Interviewer: The target is large ribosomal subunit protein eL31, from unclassified Candidatus Heimdallarchaeota.

Target sequence: MSEDIKDLDSEIIDQRTVTISFSKPVYGDNVPRRKRTPHALKYLKNIIQRHWDVDNVIIDPEVNRAIWKRGIQYPPRKITVKIIKSEEDSVEVFLAD

Starting minibinder: SEEEEERILEFLKELLIRLVRKFINFSEGQLKEFERIAEEAKSIDELFDRGVAFVLDNAKNKDKNKFMDAVSDIAIVSDKEEELIELAREVLQ

Predicted structure:
């Protein structure tokens, strides 16, 4: 029974909500304005890879939409996401409510 | 320069259309609309802003991740023509 429950929830074993700031690494690190939004996305993926020790970070389209909402020059200053371990070397990243 | 930026813009239009064809399963009508958006763009910023919005609004979720990864990498090098050309070759393979 517990192994069956584990199979049903194997993609959602570990989940955490975090707020990631782009103020310093994107707005403050002398990133050219035209490149801020793609840098924010890259920073988001890199920091999650490092902290969750995974190679594969799957960004939900709504997270991409939130980051790109104001175009290539103006990512949000921060974003709050829910990170869900989906497989041994993968996490999925969703907007937190 | 303005001449270099125009050359890069025209290259990026073709590149983004090829990326959509590679990664996104658009209908013929959706592809033609994306091509129109790309051709009408007057600046690199406009091209990315409108092109990315169209894909995010209209593509199936399963197709978006690889496209968004490629577009982000391309945008980062979009002011360096030589690096852009090399990256384009890699992402289109």
């Amino acid at each position: 029974m517990s192994e069956d429950i584990k199979d049903l929830d194997s993609e959602i074993i570990d989940q955490r909500t975090v707020t990631i700031s782009f103020s310093k690494p994107v707005y403050g690190d002398n990133v050219p304005r035209r490149k801020r939004t793609p840098h924010a996305l890259k920073y988001l993926k890199n920091i999650i890879q490092r902290h969750w020790d995974v190679d594969n970070v799957i960004i939900d389209p709504e997270v991409n939409r939130a980051i790109w909402k104001r175009g290539i020059q103006y990512p949000p200053r921060k974003i709050t996401v829910k990170i869900i371990k989906s497989e041994e070397d993968s996490v999925e990243v969703f907007l937190a409510d | 320069s303005e001449e270099e930026e125009e050359r890069i813009l025209e290259f990026l239009k073709e590149l983004l259309i090829r990326l959509v064809r590679k990664f996104i399963n658009f209908s013929e009508g959706q592809l033609k609309e994306f091509e129109r958006i790309a051709e009408e763009a007057k600046s690199i910023d406009e091209l990315f802003d409108r092109g990315v919005a169209f894909v995010l609004d209209n593509a199936k979720n399963k197709d978006k991740n690889k496209f968004m990864d490629a577009v982000s990498d391309i945008a980062i090098v979009s002011d360096k023509e030589e690096e852009l050309i090399e990256l384009a070759r890699e992402v289109l393979q």

Designer: Every structure and binding effect here is predicted by computation, not measured in a laboratory.

Interviewer: The first round is Q30E, in the binder's helix 2, where the glutamine has no steady contact with the target. How does binding shift, if at all?

Designer: It isn't predicted to shift. The glutamate makes no lasting contact either, so its charge presumably has nothing to pair with. The starting design remains the parent.

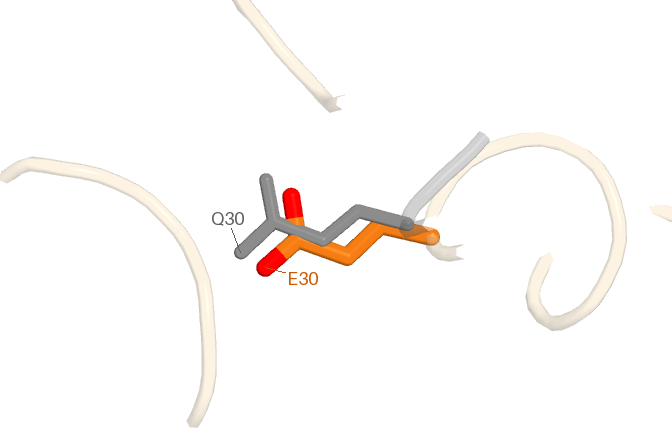
Q30E, with no target residue near enough to draw; close-ups show old side chains in gray, new ones in orange and target residues in blue. Here and below, any dashes link polar atoms that lie close in one sampled model; the description keeps to bonds found in a majority of the models.

Interviewer: In helix 4, the binder's I76 packs against the target's P38 and H39, and its backbone hydrogen bonds to K35. Which binds more tightly, I76V or the parent?

Designer: The parent, by prediction. Valine keeps the backbone bond and P38 but loses H39. Being a carbon shorter, it probably covers less of this patch.

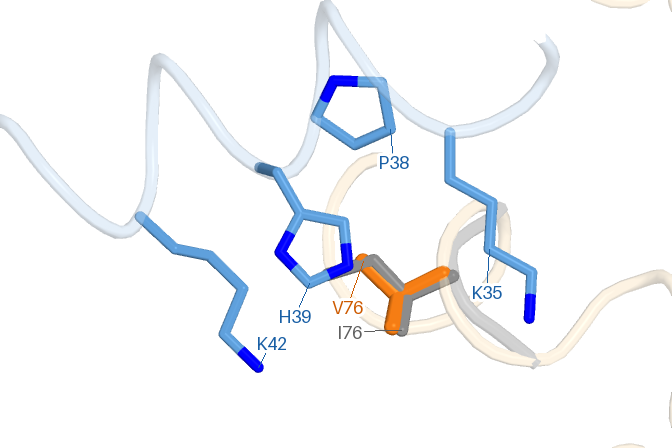
I76V beside the target's K35, P38, H39 and K42.

Interviewer: Take D49N/A70I/V91A. D49, in helix 3, rests on the target's G71 and hydrogen bonds to the backbone of I72. The binder's A70 and V91 make no steady target contact. Does the set help or hurt?

Designer: It helps predicted binding, and this becomes the parent. N49 keeps the aspartate's contacts, while I70 and A91 gain none. A neutral amide may suit that target loop, or the binder's own packing may improve, but no single replacement can take the credit.

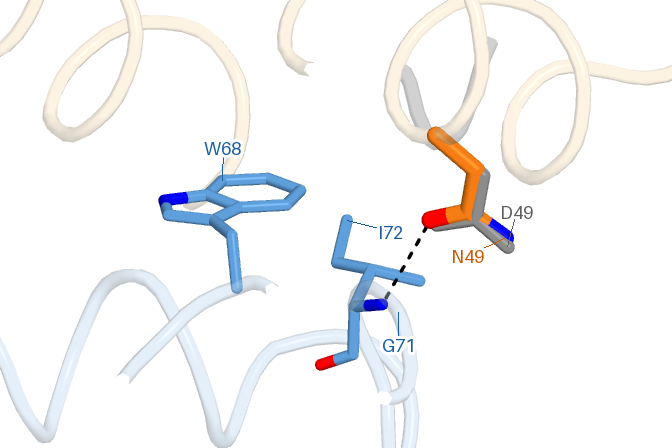
D49N near the target's W68, G71 and I72.

Interviewer: In this parent, I76 also touches the target's K42, besides P38 and H39. Suppose I76N is introduced. What happens?

Designer: Binding is expected to weaken sharply. Only the backbone bond to the target's K35 survives. A short polar side chain seems a poor substitute for the hydrophobic packing.

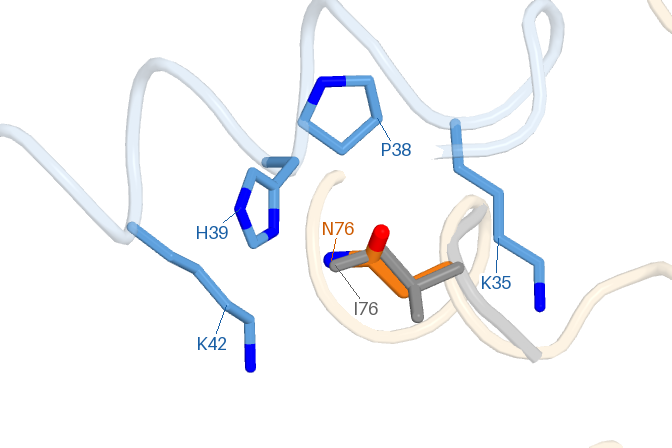
I76N with the target's K35, P38, H39 and K42.

Interviewer: Next door, the binder's A75 sits against the target's P38. Does A75V disrupt association?

Designer: No, modelled association is unaffected. Valine reaches the target's R34 and I72 as well, and the binder's I44 now touches R34. There is apparently room, but filling it earns nothing, so alanine stays.

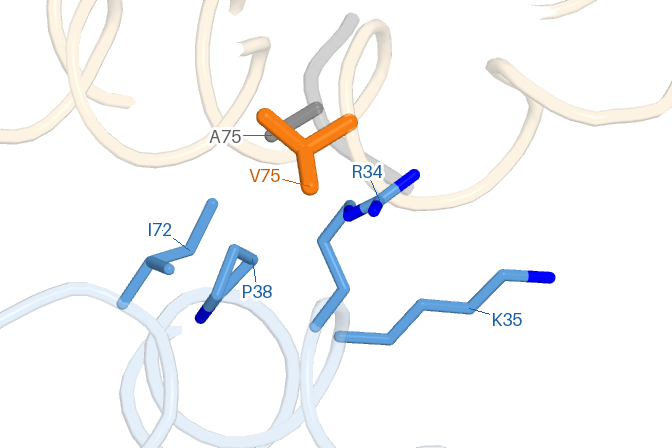
A75V among the target's R34, K35, P38 and I72.

Interviewer: I76D puts an acid where isoleucine packs against the target's P38, H39 and K42. Which way does binding move?

Designer: Far downward, in the prediction. Aspartate keeps the backbone bond and forms a salt bridge with the target's K42, but the packing disappears. The charge pair seems unable to repay that loss.

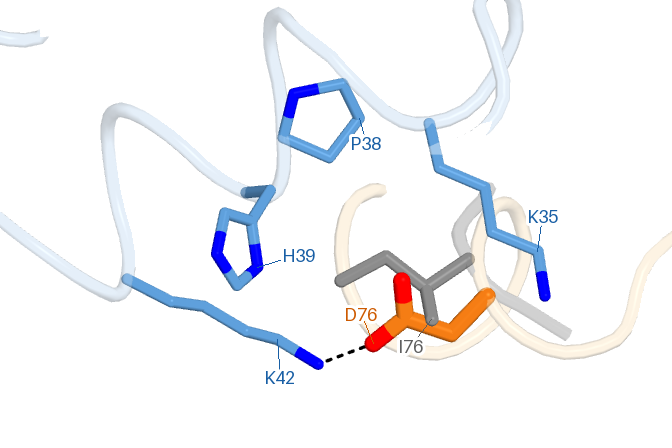
D76 replacing I76, with the target's K35, P38, H39 and K42.

Interviewer: The binder's D45, in helix 3, forms a salt bridge with the target's R34, touches I72 and hydrogen bonds to Q73. Compare D45Q with the parent: which binds better?

Designer: Neither; their predictions look equivalent, and the parent stays. Glutamine loses the R34 bridge but touches I72 and Q73 and keeps the hydrogen bond. The binder's D73 also loses its bridge to the target's K42. Those charge pairs appear dispensable here.

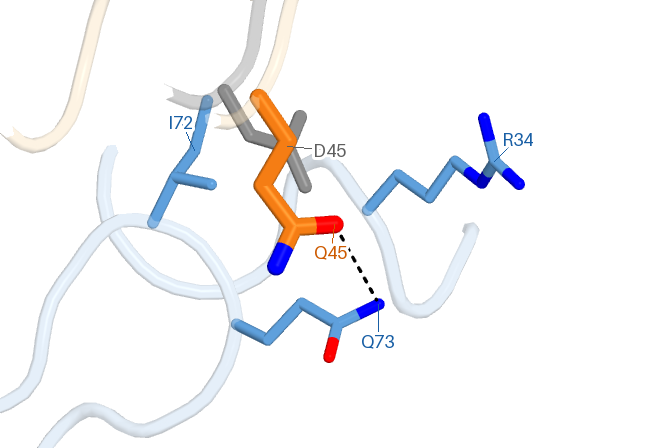
D45Q beside the target's R34, I72 and Q73.

Interviewer: In helix 4, the binder's N65 hydrogen bonds to the backbone of the target's I59. Say whether N65D helps or hurts.

Designer: It is predicted to help, and is carried forward. Aspartate keeps that bond, packs against the target's I58 and forms a salt bridge with K45. The binder's D69 also picks up the target's K42, though I76 lets go of it. The likely advantage is a complementary charge added without changing shape.

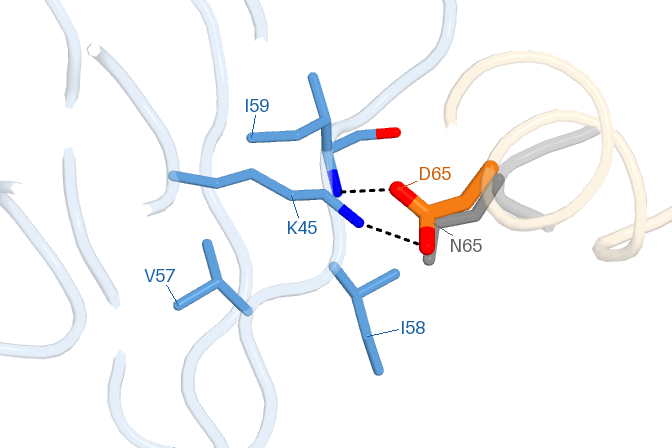
N65D with the target's K45, V57, I58 and I59.

Interviewer: The binder's V52 packs against the target's W68, S72 against P38, and D73 pairs with K42. What would V52K/S72T/D73R do?

Designer: Predicted binding drops steeply, and no reliable pose emerges to read contacts from. Adding positive charge toward a lysine- and arginine-rich surface is a plausible cause, as is losing the valine, but the replacements can't be separated.

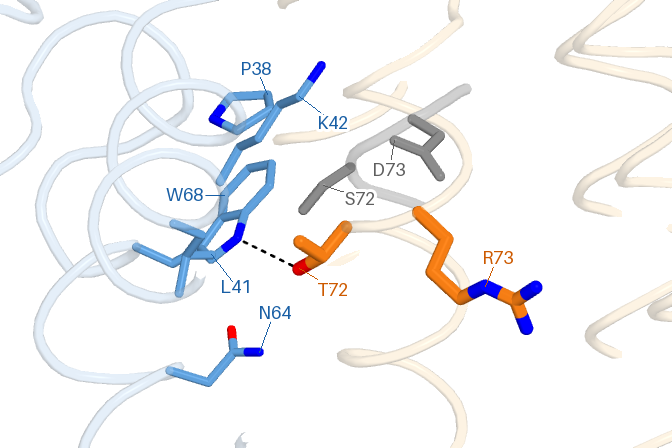
S72T and D73R near the target's P38, L41, K42, N64 and W68.

Interviewer: The binder's D69 now has salt bridges to the target's K42 and K45. Does D69S disrupt association?

Designer: No, the computed association holds about level, and the parent is kept. Serine only grazes K45. Perhaps the binder's neighbouring D65 and D73 supply enough negative charge for those lysines.

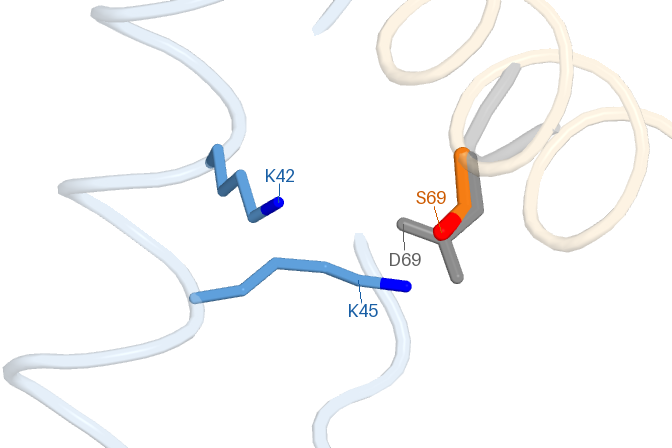
D69S facing the target's K42 and K45.

Interviewer: Now N49F/M68S/D73E. The binder's N49 meets the target's G71 and I72 backbone, M68 lies against N64 and W68, and D73 pairs with K42. Does binding shift?

Designer: It is predicted to shift far downward, with the binder's placement too uncertain to assign contacts. Phenylalanine can't make the amide's hydrogen bond, and serine offers little of methionine's hydrophobic surface. Either could matter, and the glutamate can't be ruled out.

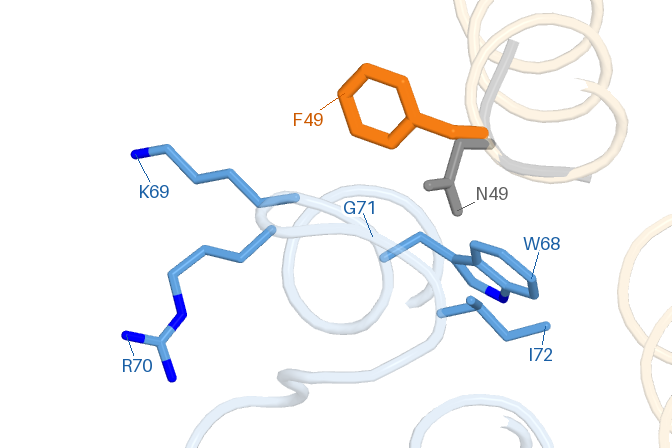
N49F laid onto the earlier design's pose, with the target's W68, K69, R70, G71 and I72.

Interviewer: V52F changes only the helix 3 valine that rests on the target's W68. Is the variant or the parent tighter?

Designer: The parent, by a wide predicted margin. Phenylalanine still touches W68, so the contacts don't explain it. The ring may be too bulky for the space beside the tryptophan.

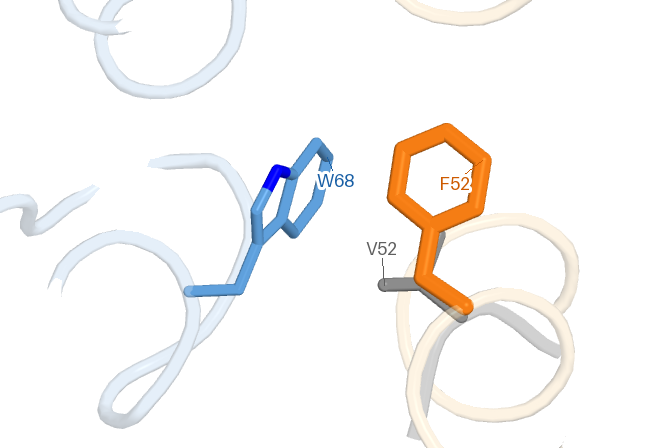
V52F against the target's W68.

Interviewer: At the end of helix 3, the binder's D57 forms a salt bridge with the target's R65. Does D57E hurt or help?

Designer: Neither, as modelled, so aspartate stays. The longer glutamate hardly meets R65, which suggests this bridge contributes little, or that having the charge nearby suffices.

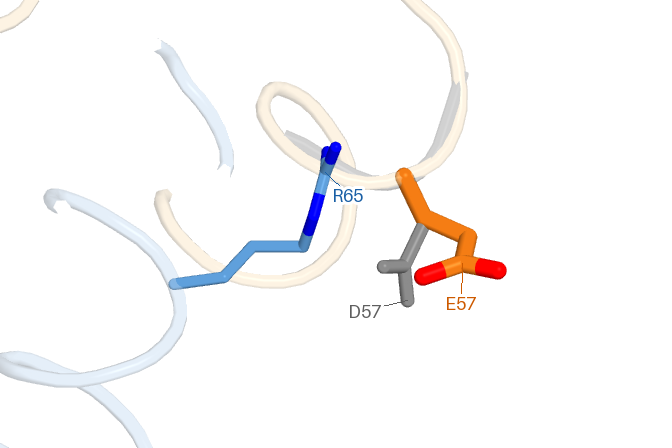
D57E near the target's R65.

Interviewer: Suppose we introduce D45Y, where the aspartate packs against the target's R34 and I72, pairs with R34 and hydrogen bonds to Q73.

Designer: Binding would probably weaken. Tyrosine lies against I72 and Q73 but makes neither polar interaction. Since glutamine gives up the salt bridge without a predicted cost, the lost hydrogen bond or the ring's bulk is the likelier cause.

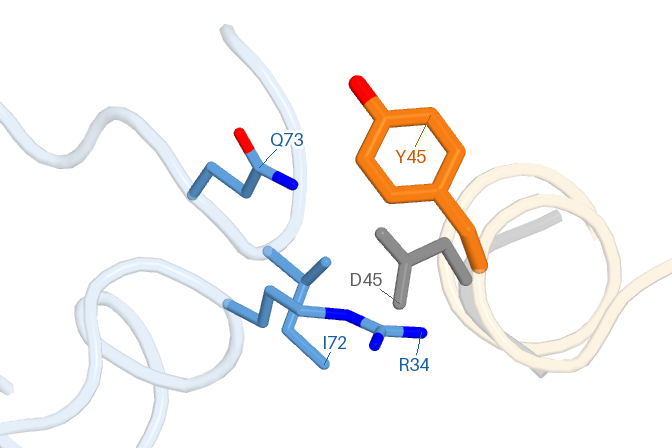
D45Y with the target's R34, I72 and Q73.

Interviewer: One helical turn along, the binder's F48 packs against the target's W68 and I72. Does F48I disrupt association?

Designer: Yes, predicted association suffers. Isoleucine touches the same partners, but the binder's D45 loses its hydrogen bond to the target's Q73. The broad aromatic ring probably fills this space better and may steady the neighbouring contacts.

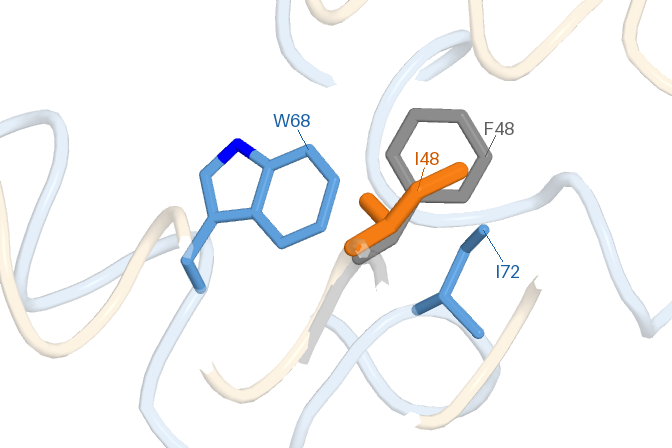
F48I beside the target's W68 and I72.

Interviewer: What shift comes with I76A, replacing the isoleucine that covers the target's P38 and H39?

Designer: A large predicted fall. Alanine retains only the backbone bond to the target's K35. Further off, the binder's D69 loses the target's K42, and the binder's K64 moves away from the like-charged target R65. Being nonpolar seems insufficient at 76 without the size to reach the patch.

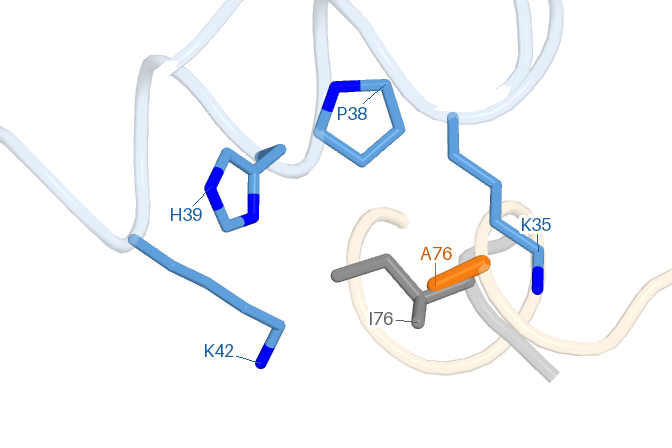
I76A with the target's K35, P38, H39 and K42.

Interviewer: The binder's A59, in the loop between helices 3 and 4, has no steady target contact. Which binds more tightly, A59G or the parent?

Designer: A59G is predicted to, and it becomes the parent. Glycine makes no steady contact either, so contacts offer no explanation. Its backbone freedom might help the loop position the flanking helices.

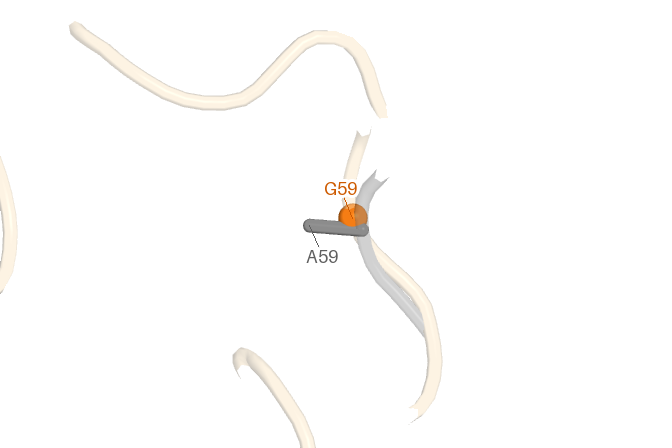
A59G, with no target residue close enough to be drawn.

Interviewer: Consider E5R/A75D/D79T. The binder's E5, in helix 1, pairs with the target's R34, A75 touches P38, and the loop residue D79 pairs with K35. Help or harm?

Designer: Severe harm is predicted, and there is no trustworthy pose. The set removes the acids facing R34 and K35, brings arginine toward arginine, and puts a charge against proline. Any of these could contribute.

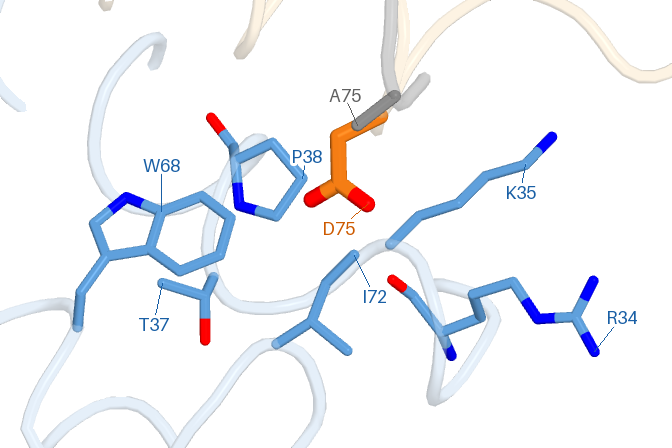
A75D laid onto the earlier design's pose, with the target's R34, K35, T37, P38, W68 and I72.

Interviewer: And if I76L is introduced, where isoleucine packs against the target's P38 and H39 and its backbone bonds to K35?

Designer: Little change is expected, and the parent stays. Leucine keeps those contacts and also packs against K35, while the binder's D45 settles against the target's R34. This fits the other replacements at 76: hydrophobic bulk seems to matter more than the exact branching.

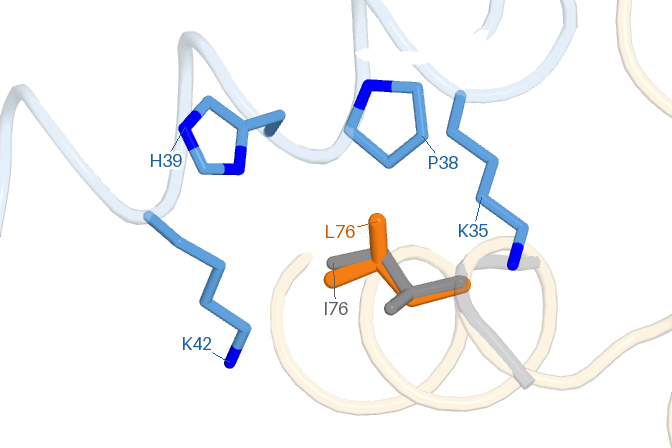
I76L beside the target's K35, P38, H39 and K42.

Interviewer: Which design comes out best overall?

Designer: The one carrying D49N/A59G/N65D/A70I/V91A. Its predicted binding is far better than the starting design's, and its interface is modelled with confidence.

Final sequence: SEEEEERILEFLKELLIRLVRKFINFSEGQLKEFERIAEEAKSIDELFNRGVAFVLDNGKNKDKDKFMDIVSDIAIVSDKEEELIELAREALQ

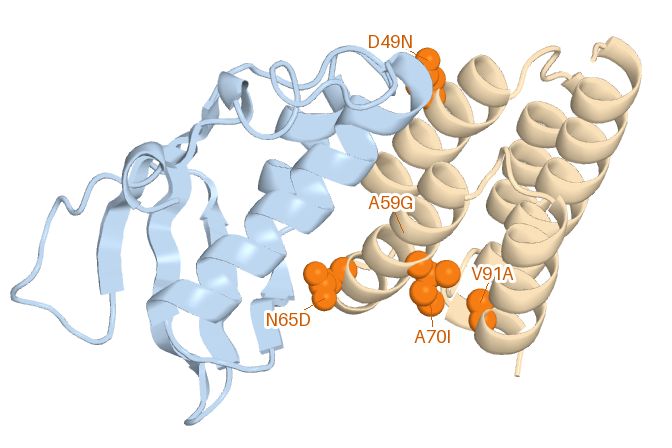
The final complex, with the target pale blue, the binder pale orange and side chains that differ from the start as orange spheres.

Interviewer: What does this target want from a binder?

Designer: The predictions favor well-fitted hydrophobic side chains on helices 3 and 4. Binder position 76 wants isoleucine or leucine over the target's P38 and H39. Around the target's W68, they favor phenylalanine over isoleucine at binder position 48, and compact valine over phenylalanine at 52. The binder's M68 packs there too, though it is never changed alone.

Among polar positions, they favor aspartate at 65, joining the target's K45 and I59 backbone, and aspartate or glutamine at 45, bonding to the target's Q73. Acids complement this basic surface, though the bridges from binder positions 45, 57 and 69 each look expendable. Away from the interface they favor glycine at 59, while N49, I70 and A91 are supported only as a group.

They argue against small or polar residues at 76, aromatic rings at 45 or 52, and, less certainly, new positive charges facing the target's lysines and arginines.